The target is an NTR domain-containing protein from Panagrolaimus.

Target sequence: MSDDQDRDIRIYCTADWIAEVKIIQVLPIDMLYEHEINYTKVYKMPSQFNETFPTTIYSHQQSSACGLKIPENTEDLLVGFINDNTGFSGPPGTMSIDACTYFYQEFKQKLKNGLFVNCTNYDKEQ

Starting minibinder sequence: MRIKSPEELMELYKKNRELFEETIDEDGNYVFTYYSKYYVYIAVYEKKGDELVLLAFARVIRNN

Predicted starting complex, target first:
Amino acid sequence: MSDDQDRDIRIYCTADWIAEVKIIQVLPIDMLYEHEINYTKVYKMPSQFNETFPTTIYSHQQSSACGLKIPENTEDLLVGFINDNTGFSGPPGTMSIDACTYFYQEFKQKLKNGLFVNCTNYDKEQ
Amino acid sequence: MRIKSPEELMELYKKNRELFEETIDEDGNYVFTYYSKYYVYIAVYEKKGDELVLLAFARVIRNN
Repeated sequence: MSDDQDRDIRIYCTADWIAEVKIIQVLPIDMLYEHEINYTKVYKMPSQFNETFPTTIYSHQQSSACGLKIPENTEDLLVGFINDNTGFSGPPGTMSIDACTYFYQEFKQKLKNGLFVNCTNYDKEQ
Repeated sequence: MRIKSPEELMELYKKNRELFEETIDEDGNYVFTYYSKYYVYIAVYEKKGDELVLLAFARVIRNN
């Protein structure tokens, strides 16, 4: 039983995508890191991709912008966003991650157990 | 709506400075941080002469 159920619901509902991935390659490009990935499990993905999921995830190099570099061969659960049309965190429509969004093992266990969350109340900020 | 750009964030800053954290990072860059209900928005600027040049703009999930 989670002592922080509202936190876990917020993470699930505010993230654009949630997936377990393996990092294949990491290269710096401009002020970003570009991570090539393979998926091991997808929990949440925007419907616009319709089974043709992105193979690249971007992050900032600047730690003050919650930047991070995920080492090659890392397998992990990631939570992130889809970049908007401005391209500040990567090419528009691509995936991004950051070092400041984190979650506990309880959240990961809920995802693996197939817990589905009603996000109706979360959408009010949109 | 989500804040989508550093321009939108800085417009909010001009009207609501008290809602922002302003800090200097390890490299001397100016960092503007705004906490919305669900997100934390961060803009990082390098000062070049009399101008601020955007280095990074990020939106992260607010954990609390």

Every structure and binding outcome described here is a computational prediction, and none has been measured.

## Round 1: Y38M

Y38M leaves predicted affinity about the same, so the starting design remains the baseline. In a binder loop, Tyr38 rests against target Arg10 and Tyr122. Methionine keeps the contact with Tyr122 and exchanges Arg10 for target Thr14 and Gln126. The flexible chain appears to find comparable packing, which suggests that the aromatic ring is dispensable.

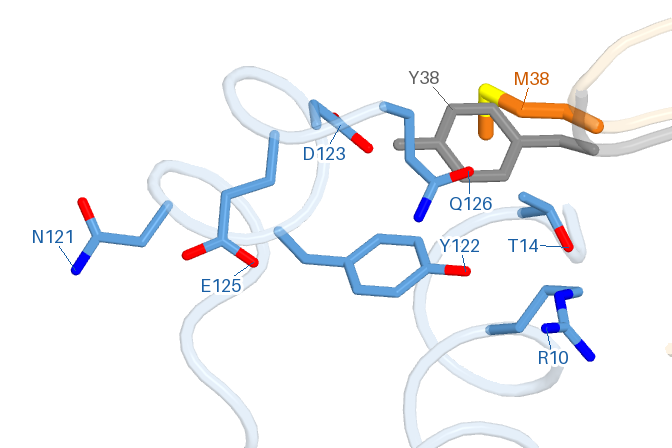
Y38M, with the old side chain in gray, the new one in orange and target residues in blue, including Arg10, Thr14, Tyr122 and Gln126. Throughout, dashed lines are the polar contacts of just the one model drawn; the discussion ignores those that don't recur across predictions.

## Round 2: L55S

With L55S, predicted affinity is essentially unchanged, and the baseline stands. Leu55, in the binder's fourth strand, only grazes target Met31 and Gln62, whereas serine forms a hydrogen bond to Gln62. Elsewhere, binder Tyr38 gains contact with target Asp123, including a hydrogen bond to its backbone, while binder Ala56 loses contact with target His60. These gains and losses may offset one another.

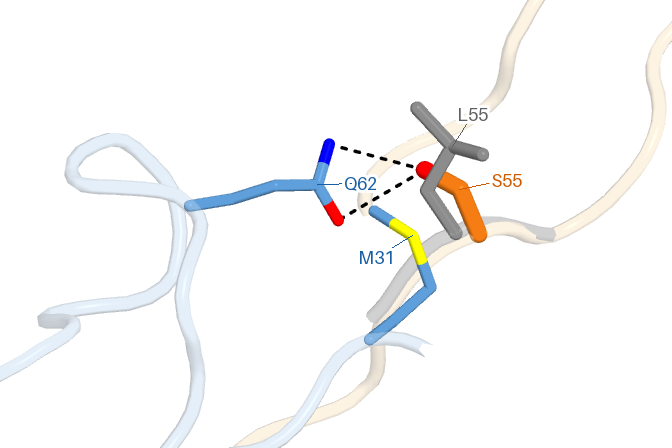
L55S beside target Met31 and Gln62.

## Round 3: D25Q

D25Q underperforms the baseline in silico and is dropped. Asp25, in the binder's first strand, lies against target Ser64 and forms a hydrogen bond with it. The glutamine variant yields no reliable model of the complex, so its contacts are unknown. A longer, neutral side chain may be a poorer partner for the serine than a short carboxylate.

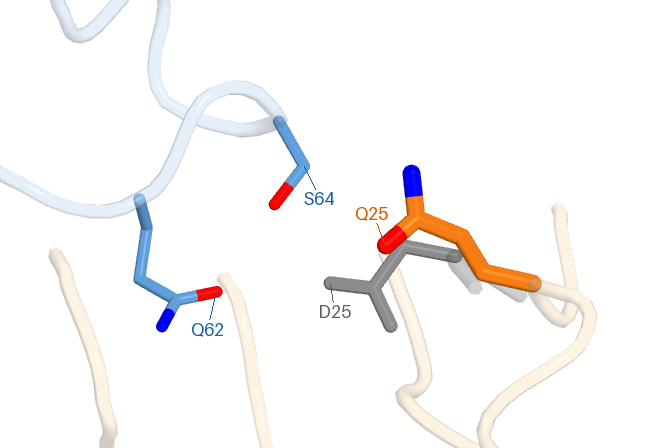
D25Q near target Gln62 and Ser64.

## Round 4: A58F

Predicted affinity falls sharply with A58F, and the baseline is retained. Ala58, in the binder's fourth strand, sets its methyl group against target Ala65. With phenylalanine, the binder cannot be placed with confidence. Two alanines in contact imply a close approach of the main chains, which probably leaves no room for a ring.

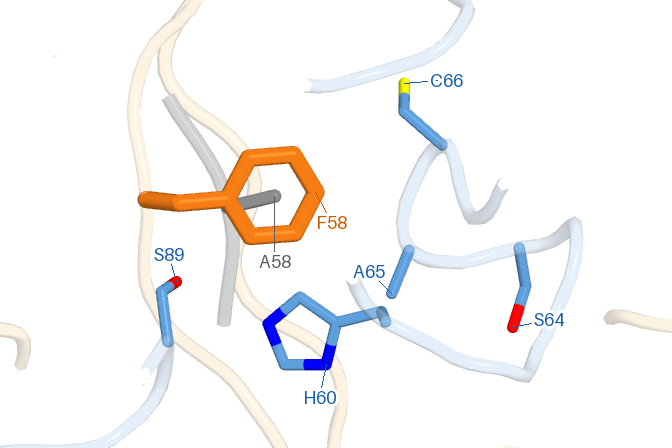
A58F among target His60, Ala65, Cys66 and Ser89.

## Round 5: D25S

D25S lowers predicted affinity and is set aside. The replacement removes the carboxylate that pairs with target Ser64, and no dependable complex emerges. Serine and glutamine can both form hydrogen bonds, yet neither stands in for binder Asp25. Polarity alone therefore seems insufficient, and the reach or charge of aspartate may be what counts.

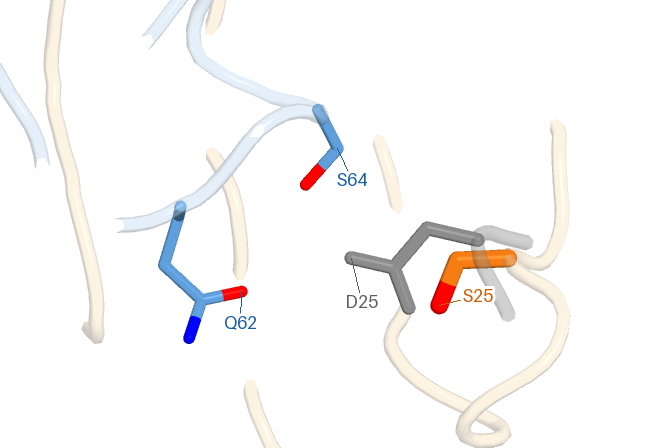
D25S near target Gln62 and Ser64.

## Round 6: N29M

For N29M, predicted affinity is much lower, so the baseline stays. Asn29, in the binder's second strand, makes only glancing contact with target Gln62, and the methionine variant has no well-defined binding position. So faint a contact does not explain so large a loss. Asparagine may help shape the binder's own backbone, although that is conjecture.

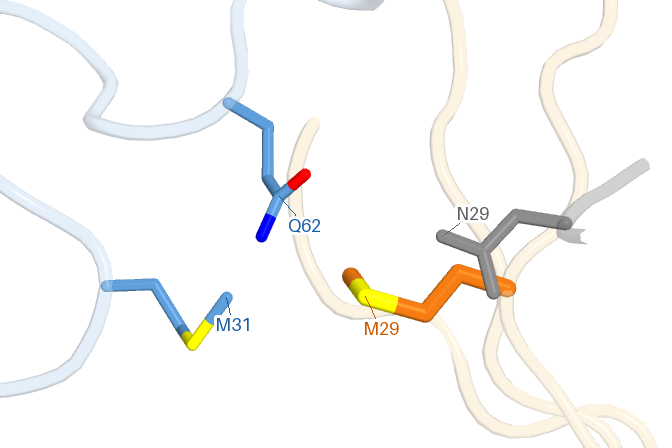
N29M beside target Met31 and Gln62.

## Round 7: A56L

A56L underperforms by a wide margin in silico and is discarded. Ala56 lies in the binder's fourth strand, against target His60. With leucine, the arrangement of the two proteins is uncertain. Alanine and leucine are both nonpolar, so the likely difficulty is the extra volume, which could hold the strand away from the target.

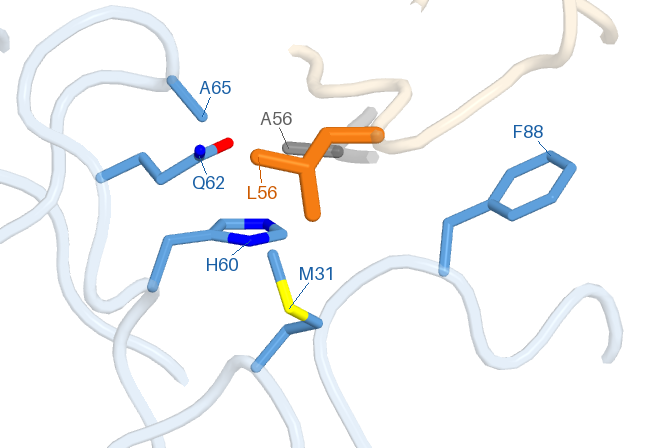
A56L among target Met31, His60, Gln62, Ala65 and Phe88.

## Round 8: I42D

With I42D, predicted affinity falls steeply, and the baseline is kept. Ile42, in the binder's third strand, brushes target Ser64, Ala65 and Cys66. The aspartate variant gives no trustworthy complex. A carboxylate is costly to shield from water, and this target loop offers no positive side chain in compensation. Aspartate also favors strands less than isoleucine does, so the binder's fold may suffer too.

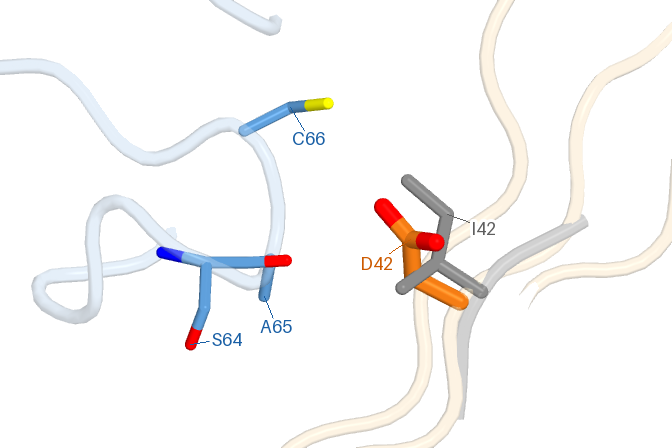
I42D facing target Ser64, Ala65 and Cys66.

## Round 9: A56V

Predicted affinity is lower with A56V, which is not carried forward. Valine replaces the binder alanine that meets target His60, and the model is too uncertain to show new contacts. The penalty is smaller than that of leucine, a trend consistent with a tight space in which each increase in bulk costs more.

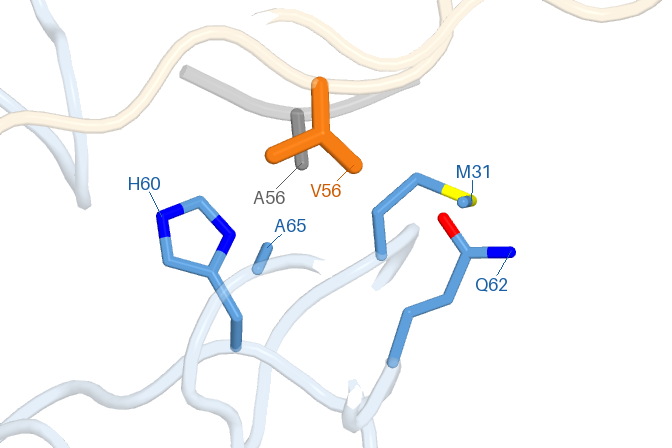
A56V near target Met31, His60, Gln62 and Ala65.

## Round 10: N63V

N63V raises predicted affinity and becomes the baseline. Asn63, in the binder's C-terminal loop, lies against target Tyr102 and forms a hydrogen bond to its backbone. Valine gives up that bond but packs against target Arg7, Ile11, Thr101 and Tyr102, while its own backbone forms a hydrogen bond to Arg7. A compact nonpolar group plausibly suits this patch between the target's helix and loop.

Elsewhere, binder Tyr38 gains a hydrogen bond to the backbone of target Asp123, binder Tyr39 meets target Glu125, and binder Ile42 settles against target Ala65.

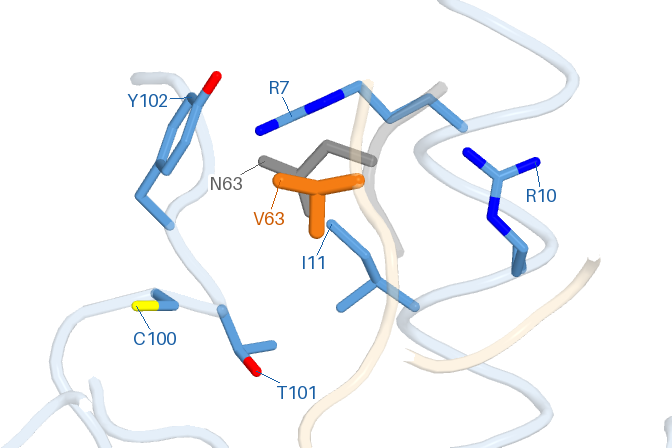
N63V among target Arg7, Ile11, Thr101 and Tyr102.

## Round 11: A58S

A58S performs on a par with the baseline in silico and is not adopted. In the current baseline, binder Ala58 only skims target His60 and Ala65. Serine packs against His60 and forms a hydrogen bond to the Ala65 backbone, perhaps just repaying the cost of taking its hydroxyl out of water. Compared with phenylalanine, it suggests that size matters more than polarity here.

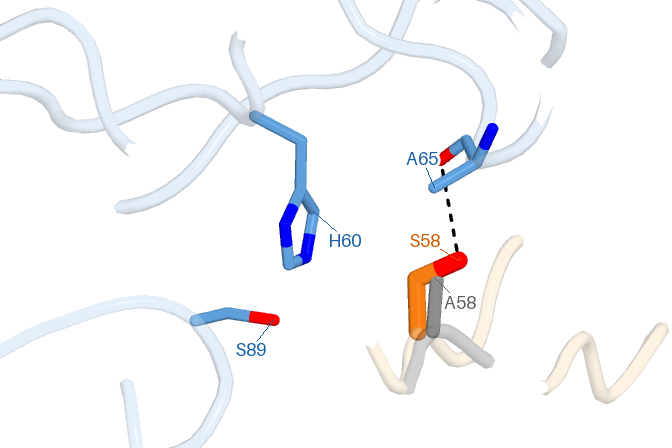
A58S beside target His60, Ala65 and Ser89.

## Round 12: R62W

Predicted affinity falls with R62W, leaving the baseline in place. Arg62, in the binder's C-terminal loop, uses its backbone to form a hydrogen bond with target Arg10. Tryptophan loses that bond and scarcely reaches Arg10, while neighboring binder Val63 loses contact with target Thr101 and Tyr102. The bulky ring appears to shift the tail without supplying useful packing of its own.

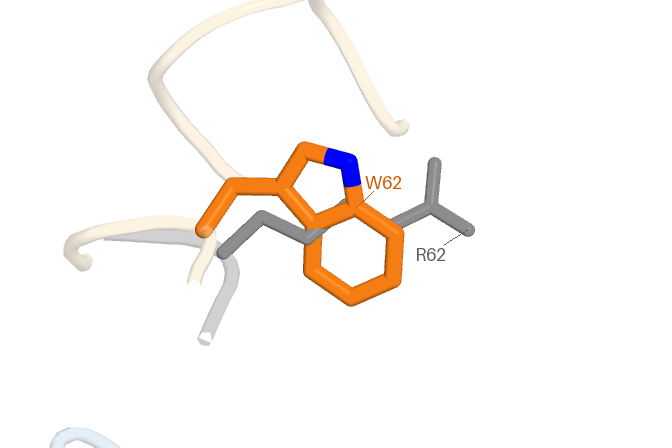
R62W, with no target residue close enough to be drawn.

## Round 13: E26R

E26R makes no appreciable difference to predicted affinity, and the baseline holds. Neither glutamate nor arginine at this binder loop position keeps a consistent contact with the target. The side chain probably stays in solvent, where even a reversal of charge matters little.

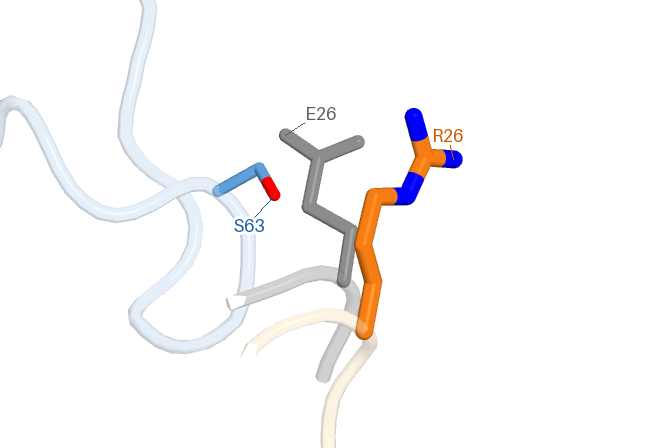
E26R near target Ser63.

## Round 14: F57W

F57W underperforms in silico and is left behind. Phe57, in the binder's fourth strand, packs against target Phe88. Tryptophan preserves that contact and shows a backbone hydrogen bond to target His60. New hydrogen bonds also join binder Asp25 to target Gln62 and the backbone of binder Lys37 to target Glu125, but binder Ile42 loses target Ala65. These contacts do not clearly account for the decline, though the larger ring may disturb the fit of the sheet.

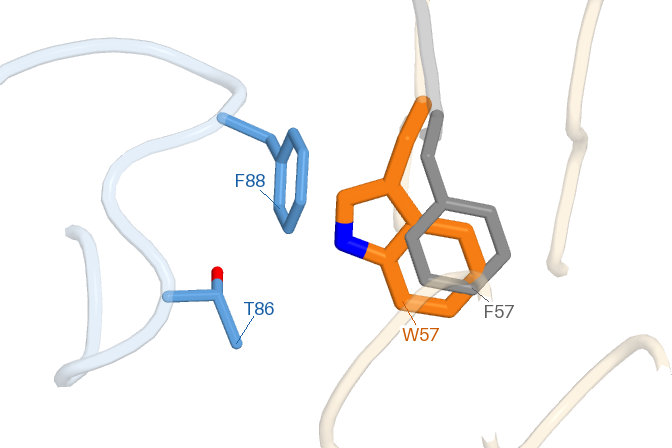
F57W beside target Thr86 and Phe88.

## Round 15: V44F

With V44F, predicted affinity is far lower, and the baseline is unchanged. Val44, in the binder's third strand, fits against target Ser64 and Ala65. The phenylalanine variant produces no convincing bound arrangement. As at binder positions 56 and 58, a large side chain probably crowds this stretch of the target.

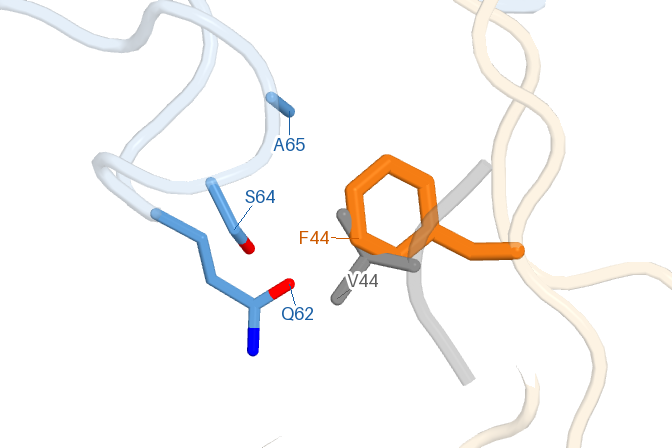
V44F facing target Gln62, Ser64 and Ala65.

## Round 16: R2Q

Predicted affinity rises with R2Q, which joins N63V in the baseline. Arg2, in the binder's N-terminal loop, lies against target Gln126. Glutamine retains that contact, packs against target Glu125 and forms a hydrogen bond to its backbone. The shorter amide may be better placed to meet the target's tail, even though it forfeits a positive charge near a glutamate. Meanwhile, the backbone of binder Lys37 gains a hydrogen bond to target Arg10, and binder Val63 loses contact with target Tyr102.

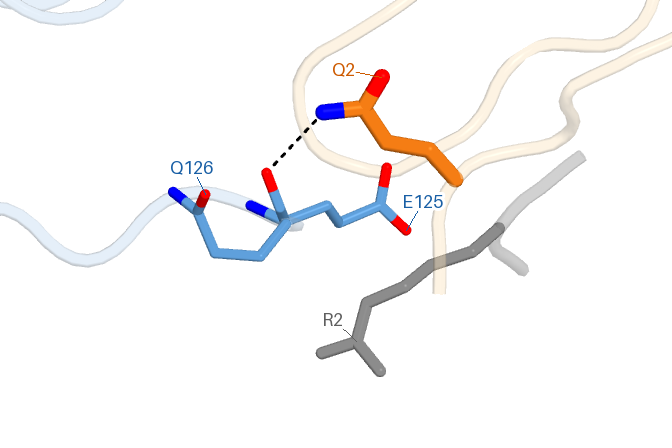
R2Q beside target Glu125 and Gln126.

## Round 17: Y38I

Y38I outperforms the baseline in silico and is carried forward. Binder Tyr38 now touches target Arg10 and the stretch from Tyr122 to Glu125, with a hydrogen bond to the Asp123 backbone. Isoleucine relinquishes Tyr122 and Asp123, keeps Arg10, Lys124 and Glu125, and forms a hydrogen bond to Glu125 through its own backbone.

Binder Ile61 gains packing against target Arg10 and a backbone hydrogen bond to target Thr101, and binder Val63 recovers target Tyr102. However, binder Gln2 no longer packs against target Glu125, and binder Lys37 loses its bond to target Arg10. A compact, branched side chain may seat the loop better than tyrosine or flexible methionine, although methionine was tested on an earlier baseline.

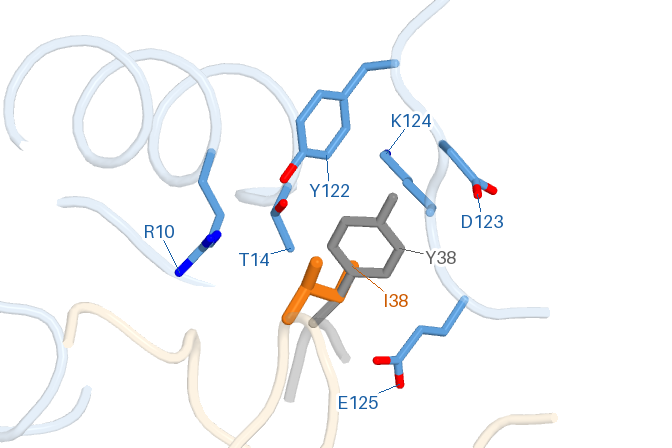
Y38I among target Arg10, Tyr122, Asp123, Lys124 and Glu125.

## The resulting design and the target's preferences

The best design combines R2Q + Y38I + N63V. Its predicted affinity is far higher than that of the starting design, and its interface is modelled with confidence.

Final sequence: MQIKSPEELMELYKKNRELFEETIDEDGNYVFTYYSKIYVYIAVYEKKGDELVLLAFARVIRVN

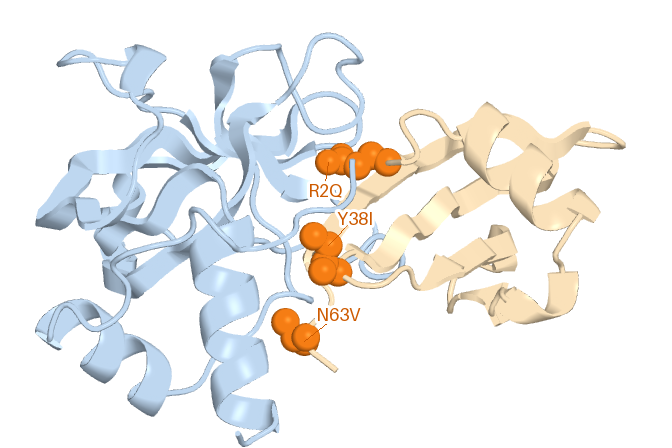
The final complex, with the target in pale blue, the binder in pale orange and the side chains that differ from the start as orange spheres.

The predictions favor a binder whose fourth strand lies close along the target, with backbone hydrogen bonds from binder Phe57 to target His60 and from binder Ile61 to target Thr101. Binder Pro6, Leu54 and Phe57 cover target Phe88, while binder Ile61 packs against target Arg10, Ile11, Thr14, Ala15 and Phe81. Of these binder positions, only 57 was varied, and phenylalanine is preferred over tryptophan.

Around target His60, Ser64 and Ala65, the models favor keeping the close fit: on the binder, alanine at 56, alanine or serine at 58, valine at 44, isoleucine at 42 and aspartate at 25. Toward the target's helix and tail, they favor branched nonpolar side chains at binder positions 38 and 63, and glutamine at 2, although Gln2 keeps no steady contact in the final model.

The replacements to avoid on these predictions are added bulk at binder positions 44, 56 and 57, a large ring at 58 or 62, a negative charge at 42, and the loss of Asp25 or Asn29. An extra hydrogen bond alone, as with serine at 55 or 58, is not enough to raise predicted affinity.